Interviewer: The target is a CENP-V/GFA domain-containing protein from Pseudomonadota: MSDIYQGSCLCTAVRYELQTAPKAVSHCHCSQCRKGHGALFATYGSVPRGALRILEGADYLTEYPSSESVLRAFCARCGSSLFWSRSQGEFADWISVALATLDTPFTPQKHKHIHLDSAVHGYPHT

The starting nanobody is: QVQLQESGGGLVQAGGSLTLSCAVSGLSISNAYMGWFRQAPGKEREFVAAILELYNATYYTDSVKGRFTISRDNAKNTVFLQMNSLKPEDTAVYYCAARTHIRAGSGRNPDGYDYWGQGTQVTVSS

Predicted structure:
């Protein structure tokens, strides 16, 4: 039986549940992730789309098509970035979750930084 | 060319049930977000229900919660609205609507939907 993880946006209008632990955890320093989150990098983990449920606030979800096939979902009420996904292609059956929005404790066994060549200079990270 | 065709309306007694269908062509509903709206004589079109399949989420206007259920059959490319415990105030023309991604703003707003059906009349007698 998989663990259950719950998360929410800043205003708590959107609440979601993951029916399996997030996988492929990464800290992305690409410019889209930095600008989309207003942060030095964004941390995502991925689950199969069938493992994500929206418990409340589905009518506050908004999508921004940041590239041809990439959708970035956020709360229209408070702006919290929640999900990253592809609309078509090999990874369309997966959805990535901004792990900072989890309310349930989660410690990944493996994680990595990606796109460090686009990172903001002068800030230490591990 | 995208077309939405509603069916299943009719005359029913208060407390009764109806199932509306929306057959969709020219667009796969598995790549779309579907909704139901209704319009009573002399009133504006109002939101009833929506399904966000890519997020496994449904939501409803408060007056129909617990009585109405939106669902879909991807193989038939068809969306349904099961209406139970019908009341005279549910009398309206019911419209199926579709959008291809979630825009900024609420999915409860008719302006957020790109494609519309012609409507089917539901009349609930007291």
């Amino acid at each position: 039986m998989s663990d259950i993880y719950q998360g929410s946006c800043l205003c708590t209008a959107v609440r979601y549940e993951l029916q399996t632990a997030p996988k492929a955890v990464s800290h992305c320093h690409c410019s889209q992730c930095r600008k989309g989150h207003g942060a030095l990098f964004a941390t995502y983990g991925s689950v199969p789309r069938g493992a994500l449920r929206i418990l409340e606030g589905a009518d506050y979800l908004t999508e921004y098509p940041s590239s041809e096939s990439v959708l970035r979902a956020f709360c229209a009420r408070c702006g919290s970035s929640l999900f990253w996904s592809r609309s078509q292609g090999e990874f369309a059956d997966w959805i990535s979750v901004a792990l900072a929005t989890l309310d349930t404790p989660f410690t990944p066994q493996k994680h990595k930084h990606i796109h460090l060549d686009s990172a903001v200079h002068g800030y230490p990270h591990t | 060319q995208v077309q939405l065709q509603e069916s299943g309306g009719g005359l029913v007694q208060a407390g009764g049930s109806l199932t509306l269908s929306c057959a969709v062509s020219g667009l796969s509903i598995s790549n779309a977000y579907m909704g139901w709206f209704r319009q009573a004589p002399g009133k504006e079109r109002e939101f009833v229900a929506a399904i966000l399949e890519l997020y496994n989420a449904t939501y409803y206007t408060d007056s129909v919660k617990g009585r109405f259920t939106i669902s879909r059959d991807n193989a038939k490319n068809t969306v349904f609205l099961q209406m139970n415990s019908l009341k005279p105030e549910d009398t309206a023309v019911y419209y199926c609507a579709a959008r291809t991604h979630i825009r900024a703003g609420s999915g409860r707003n008719p302006d957020g939907y790109d494609y519309w059906g012609q409507g089917t009349q539901v009349t609930v007698s007291s």

Designer: The structures here are modelled, so every effect on binding is a prediction rather than a measurement.

Interviewer: Numbering each chain sequentially, what does the nanobody's first step, Leu54Gly + Ile102Ser + Gly107Leu, do?

Designer: It is predicted to weaken binding. The binder's Ile102 rests against target Leu61, Thr62 and Glu63 and hydrogen-bonds to Glu63 through its backbone. Ser102 only grazes target Pro65, and the pose shifts, though no single edit can be blamed.

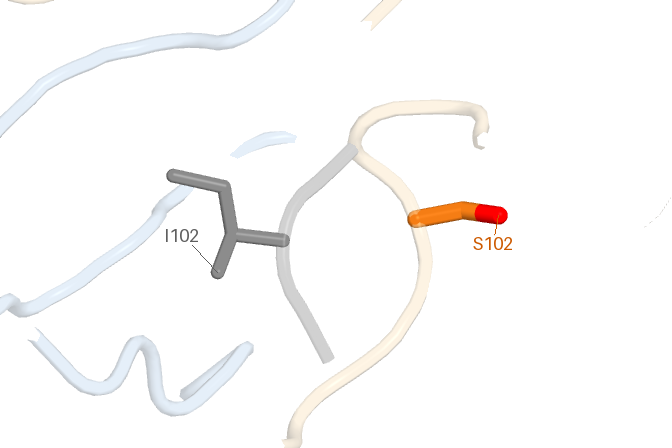
Binder edit Ile102Ser, with the old side chain gray and the new one orange; target residues, where drawn in close-ups, are blue. Dashes in these pictures mark polar contacts in a single prediction; the text goes by what most predictions agree on, which may be fewer bonds.

Interviewer: What about Leu52Ala + Asn56Ser + Arg108Pro?

Designer: Binding is predicted to weaken sharply. Originally, binder Leu52 touches target Ala58, binder Asn56 hydrogen-bonds to the target backbone at Arg49 and Leu52, and binder Arg108 forms a salt bridge with target Asp59. The variant has no reliable pose, but shorter side chains and a lost charge could undo these contacts.

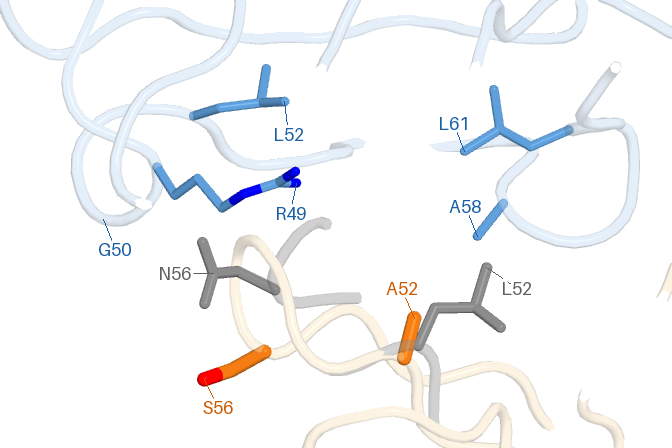
Binder edits Asn56Ser + Leu52Ala, with target Arg49, Leu52 and Ala58.

Interviewer: And Tyr55Trp + Arg103Ser + Gly105Tyr?

Designer: These too are predicted to weaken binding greatly. Binder Tyr55 nestles among target Ile54, Leu61, Ala73, Phe83 and Ile95 while hydrogen-bonding to Glu63. Tryptophan may fit that hydrophobic patch poorly, though its placement is uncertain. The other two positions start with only faint contact.

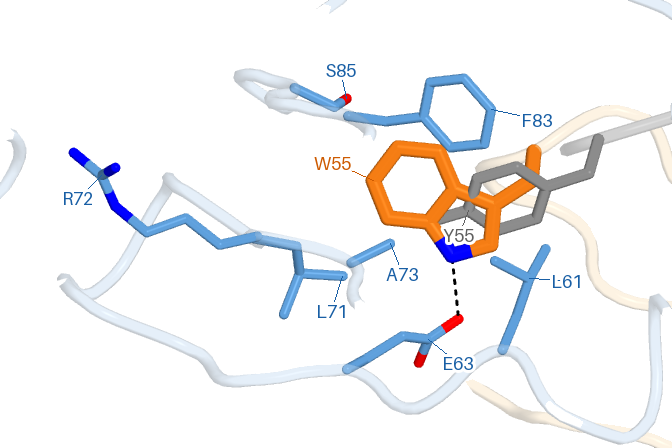
Binder edit Tyr55Trp, with target Leu61, Glu63 and Phe83.

Interviewer: How does Tyr55Arg + Ala57Met + Ile102Lys fare?

Designer: It is predicted to weaken binding severely, and no dependable pose emerges. Positive charges replace two binder side chains that meet hydrophobic target surface, which is probably costly. Methionine may also crowd target Ile54, where the small alanine sat.

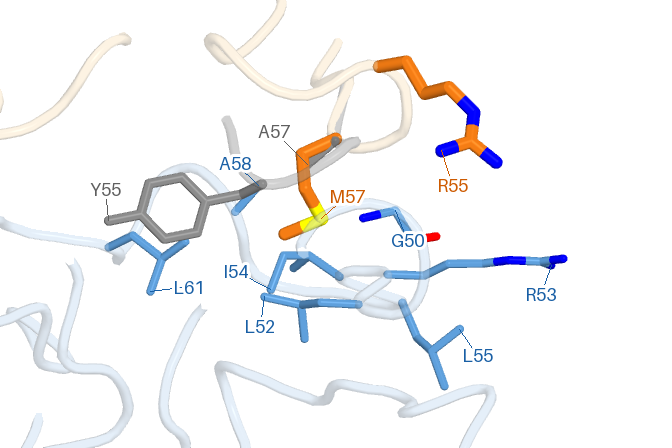
Binder edits Tyr55Arg + Ala57Met, with target Ile54, Ala58 and Leu61.

Interviewer: What comes of Tyr33His + Leu54Tyr + Arg108Val?

Designer: A large predicted weakening. Binder Tyr33 hydrogen-bonds to target Glu63, and binder Leu54 leans on target Arg49. The new contacts are unresolved, but histidine may not reach as far, and valine cannot keep the salt bridge to target Asp59.

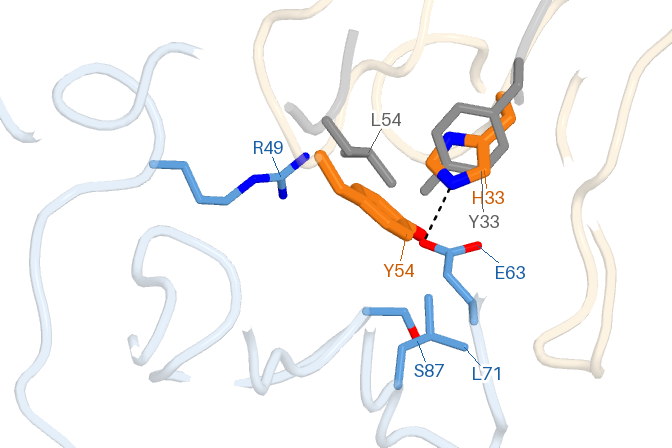
Binder edits Leu54Tyr + Tyr33His, with target Arg49 and Glu63.

Interviewer: Next is Leu52Ile + Asn56Gly + Arg103Ile.

Designer: That is predicted to weaken binding substantially, leaving the pose unclear. Glycine lacks the amide that binder Asn56 offers the target backbone, and isoleucine's different branching may sit less well against target Ala58.

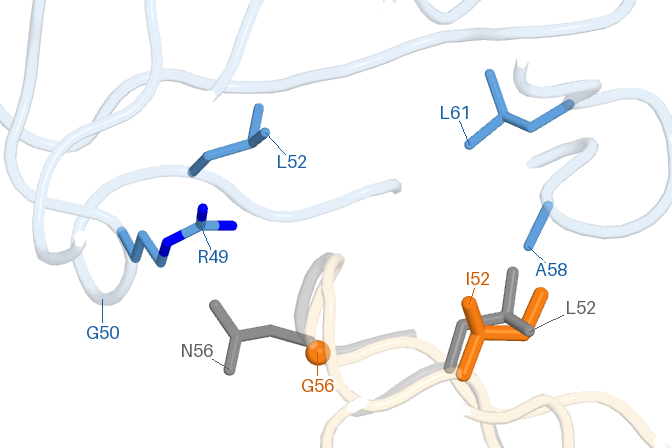
Binder edits Asn56Gly + Leu52Ile, with target Arg49, Leu52 and Ala58.

Interviewer: And Leu52Trp + Gly105Asn + Arg108Tyr?

Designer: Again, binding is predicted to weaken markedly. Without a trustworthy pose, I can only infer that tryptophan is bulky for the space beside target Ala58, and that neutral tyrosine is a poorer partner for target Asp59.

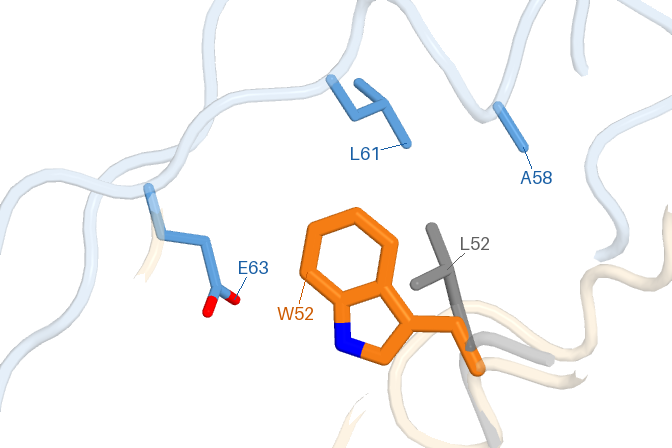
Binder edit Leu52Trp, with target Ala58, Leu61 and Glu63.

Interviewer: What does Leu54Gly + His101Arg + Ile102Ser do?

Designer: It is predicted to leave binding about unchanged, so the start remains the best design so far. Binder His101 hardly reaches target Glu63, whereas Arg101 forms a salt bridge with it and touches target Leu71, despite lying near the target's positive Arg49. The other edits repeat the first step, so arginine may offset their cost, although Gly107Leu is also absent here.

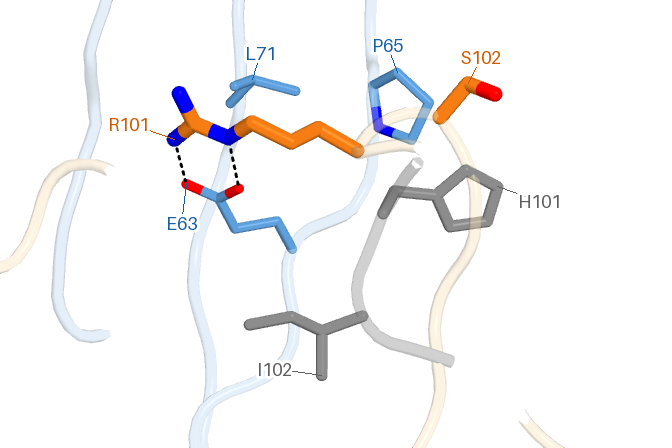
Binder edits Ile102Ser + His101Arg, with target Glu63, Pro65 and Leu71.

Interviewer: How about Tyr59Phe + His101Thr + Ile102Glu?

Designer: This step is predicted to weaken binding. Binder Tyr59, which lies against target Ala58 and Asp59, loses its hydroxyl, and binder position 102 gains a negative charge near target Glu63. Repulsion is plausible, but the pose is too uncertain to show it.

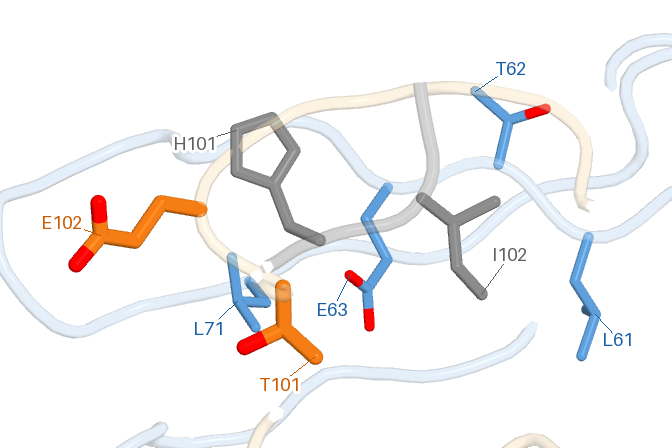
Binder edits Ile102Glu + His101Thr, with target Leu61, Thr62 and Glu63.

Interviewer: And Leu52Ile + His101Arg + Arg103Ile?

Designer: Together they are predicted to weaken binding, with no settled pose, so binder Arg101 guarantees nothing. Both isoleucine edits also appeared in an earlier losing step. One reshapes the contact with target Ala58, and the other removes a charge near target Thr62, but their effects cannot be separated.

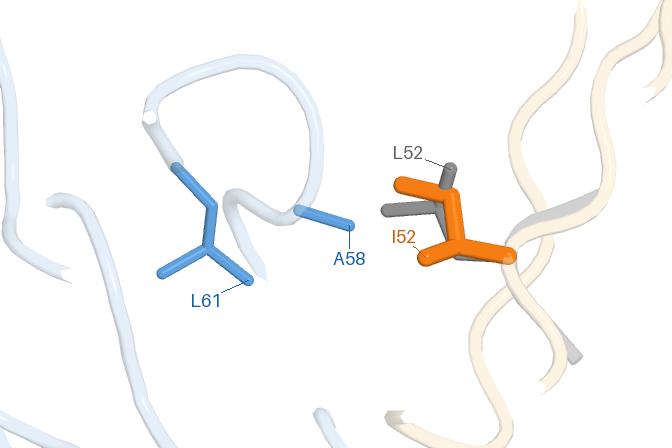
Binder edit Leu52Ile, with target Ala58 and Leu61.

Interviewer: What happens with Tyr55His + Arg103Gln + Ala104Ser?

Designer: Binding is predicted to weaken greatly, and the binder cannot be placed reliably. Its Arg103 and Ala104 only brush target Thr62, so I suspect the smaller, more polar histidine covers the hydrophobic patch poorly.

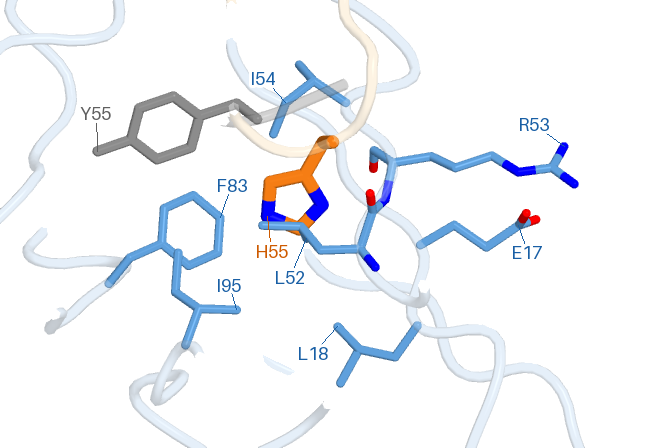
Binder edit Tyr55His, with target Ile54, Phe83 and Ile95.

Interviewer: Then Leu54Lys + Ala57Thr + Ile102Gly?

Designer: Predicted binding stays about level, and the edits are not kept. Binder Lys54 adds a salt bridge to target Glu63 and a hydrogen bond to target Ser85, while binder Thr57 bonds to the backbone of target Ile54. Losses may cancel those gains: binder Gly102 keeps a backbone bond but gives up isoleucine's packing, and binder Tyr33 loses its bond to target Glu63.

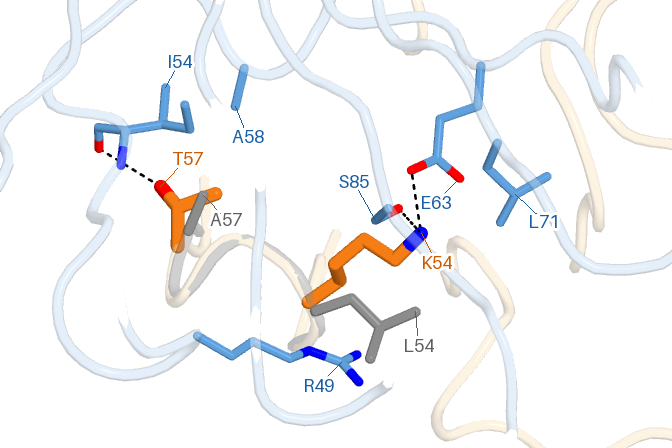
Binder edits Leu54Lys + Ala57Thr, with target Ile54, Glu63 and Ser85.

Interviewer: What of Leu54Glu + Ala57Trp + Tyr59Asn?

Designer: That combination is predicted to weaken binding steeply. No clear pose results, but glutamate might repel target Glu63, tryptophan might crowd target Ile54, and asparagine removes the ring lying on target Ala58 and Asp59.

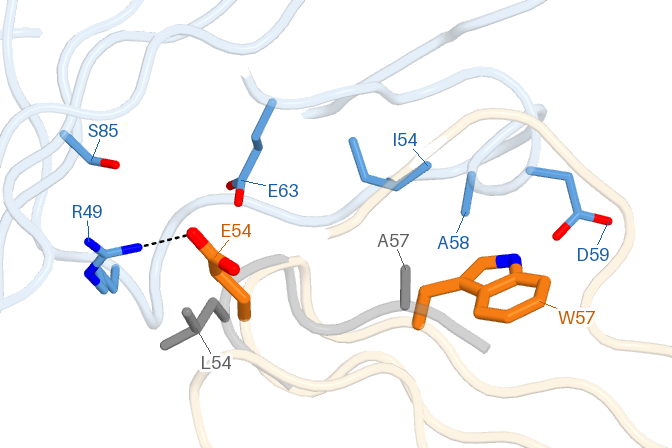
Binder edits Leu54Glu + Ala57Trp, with target Arg49, Ile54 and Glu63.

Interviewer: And Ser30Pro + Tyr59His + Gly107Leu?

Designer: These are predicted to strengthen binding, and all three carry forward into the best design so far. Binder Ser30 had no steady contact, whereas the Pro30 backbone hydrogen-bonds to target Arg49, and neighbouring binder Asn31 now meets target Ser87. Proline may steady the loop. Yet binder His59 and Leu107 only skim the target, and some packing is lost elsewhere, so the contacts explain the gain only partly.

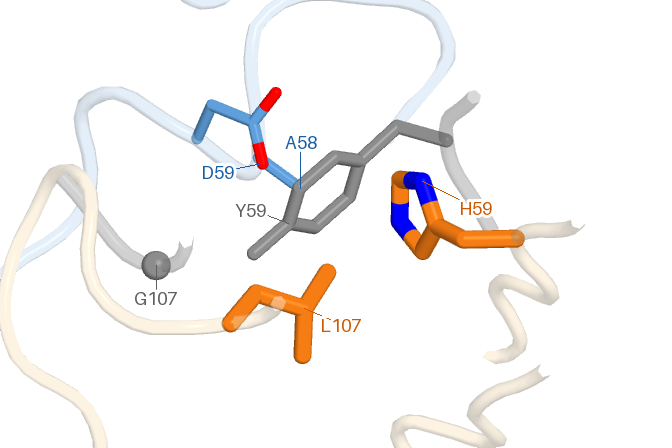
Binder edits Tyr59His + Gly107Leu, with target Ala58 and Asp59.

Interviewer: On that design, what does Leu54Phe + His101Arg + Ile102Gly do?

Designer: It is predicted to strengthen binding further, becoming the best design so far. Binder Phe54 covers target Arg49, Ser85 and Ile95, as leucine did in the preceding design, and adds a backbone hydrogen bond to Arg49, though binder Pro30 loses its own. Binder Arg101 gains a salt bridge to target Glu63 and a hydrogen bond to target Ser85, where histidine offered only packing. Binder Gly102 sheds packing but retains a backbone bond to target Glu63. The new polar contacts plausibly outweigh the losses.

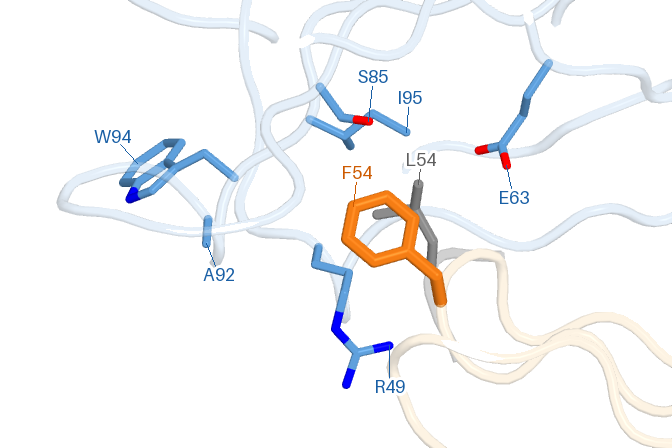
Binder edit Leu54Phe, with target Arg49, Ser85 and Ile95.

Interviewer: How does Tyr33Asn + Ala57Thr + His59Tyr compare?

Designer: It is predicted to weaken binding and is dropped. Binder Asn33 loses tyrosine's hydrogen bond to target Glu63, probably being too short, and binder Glu53 and Phe54 lose their backbone bonds to target Arg49. A new bond from binder Thr57 to the backbone of target Ile54 apparently cannot compensate, while binder position 59 touches target Asp59 either way.

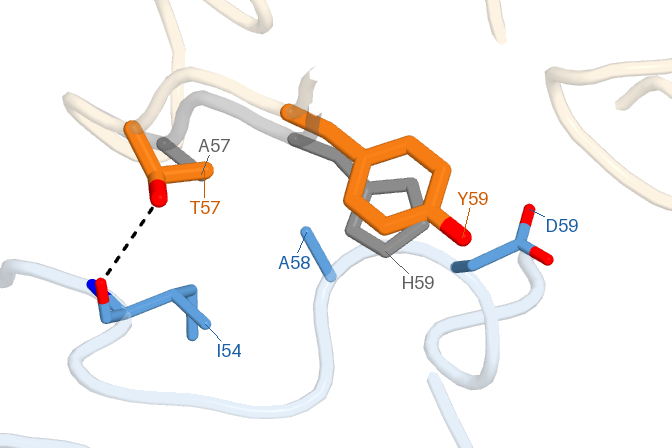
Binder edits Ala57Thr + His59Tyr, with target Ile54, Ala58 and Asp59.

Interviewer: Which design is best overall?

Designer: The one carrying Ser30Pro + Leu54Phe + Tyr59His + His101Arg + Ile102Gly + Gly107Leu. It is predicted to bind far more strongly than the start, with moderate confidence in the modelled interface. Its sequence is: QVQLQESGGGLVQAGGSLTLSCAVSGLSIPNAYMGWFRQAPGKEREFVAAILEFYNATHYTDSVKGRFTISRDNAKNTVFLQMNSLKPEDTAVYYCAARTRGRAGSLRNPDGYDYWGQGTQVTVSS

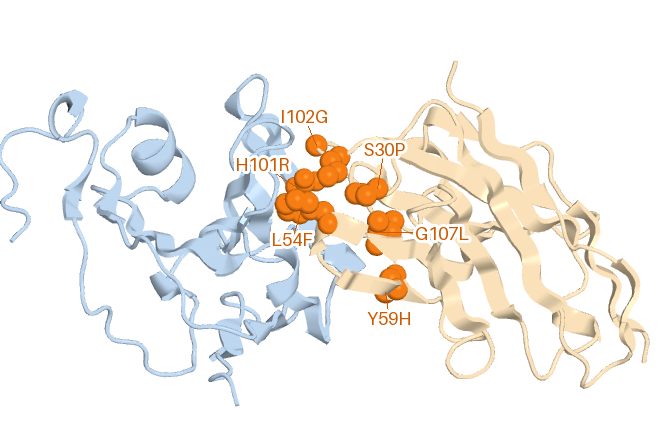
The whole final complex, with the target pale blue, the binder pale orange and side chains that differ from the start as orange spheres.

Interviewer: So what does this target want from a binder?

Designer: The predictions favor tyrosine at binder position 55, covering the target's hydrophobic patch around Ile54, Leu61, Phe83 and Ile95, with binder Phe54 alongside. They favor surrounding target Glu63 with partners: the hydroxyls of binder Tyr33 and Tyr55, the positive Arg101, and the backbone at 102, where glycine can suffice. The binder's Asn56 supplies an amide to the target backbone, and its Ser106, Leu107 and positive Arg108 gather around target Asp59.

Because the edits came in groups, each preference is an inference. With that caution, the predictions argue against replacing binder Tyr33, Leu52, Tyr55, Asn56 or Arg108, putting a bulky side chain at 57, or bringing negative charge near target Glu63.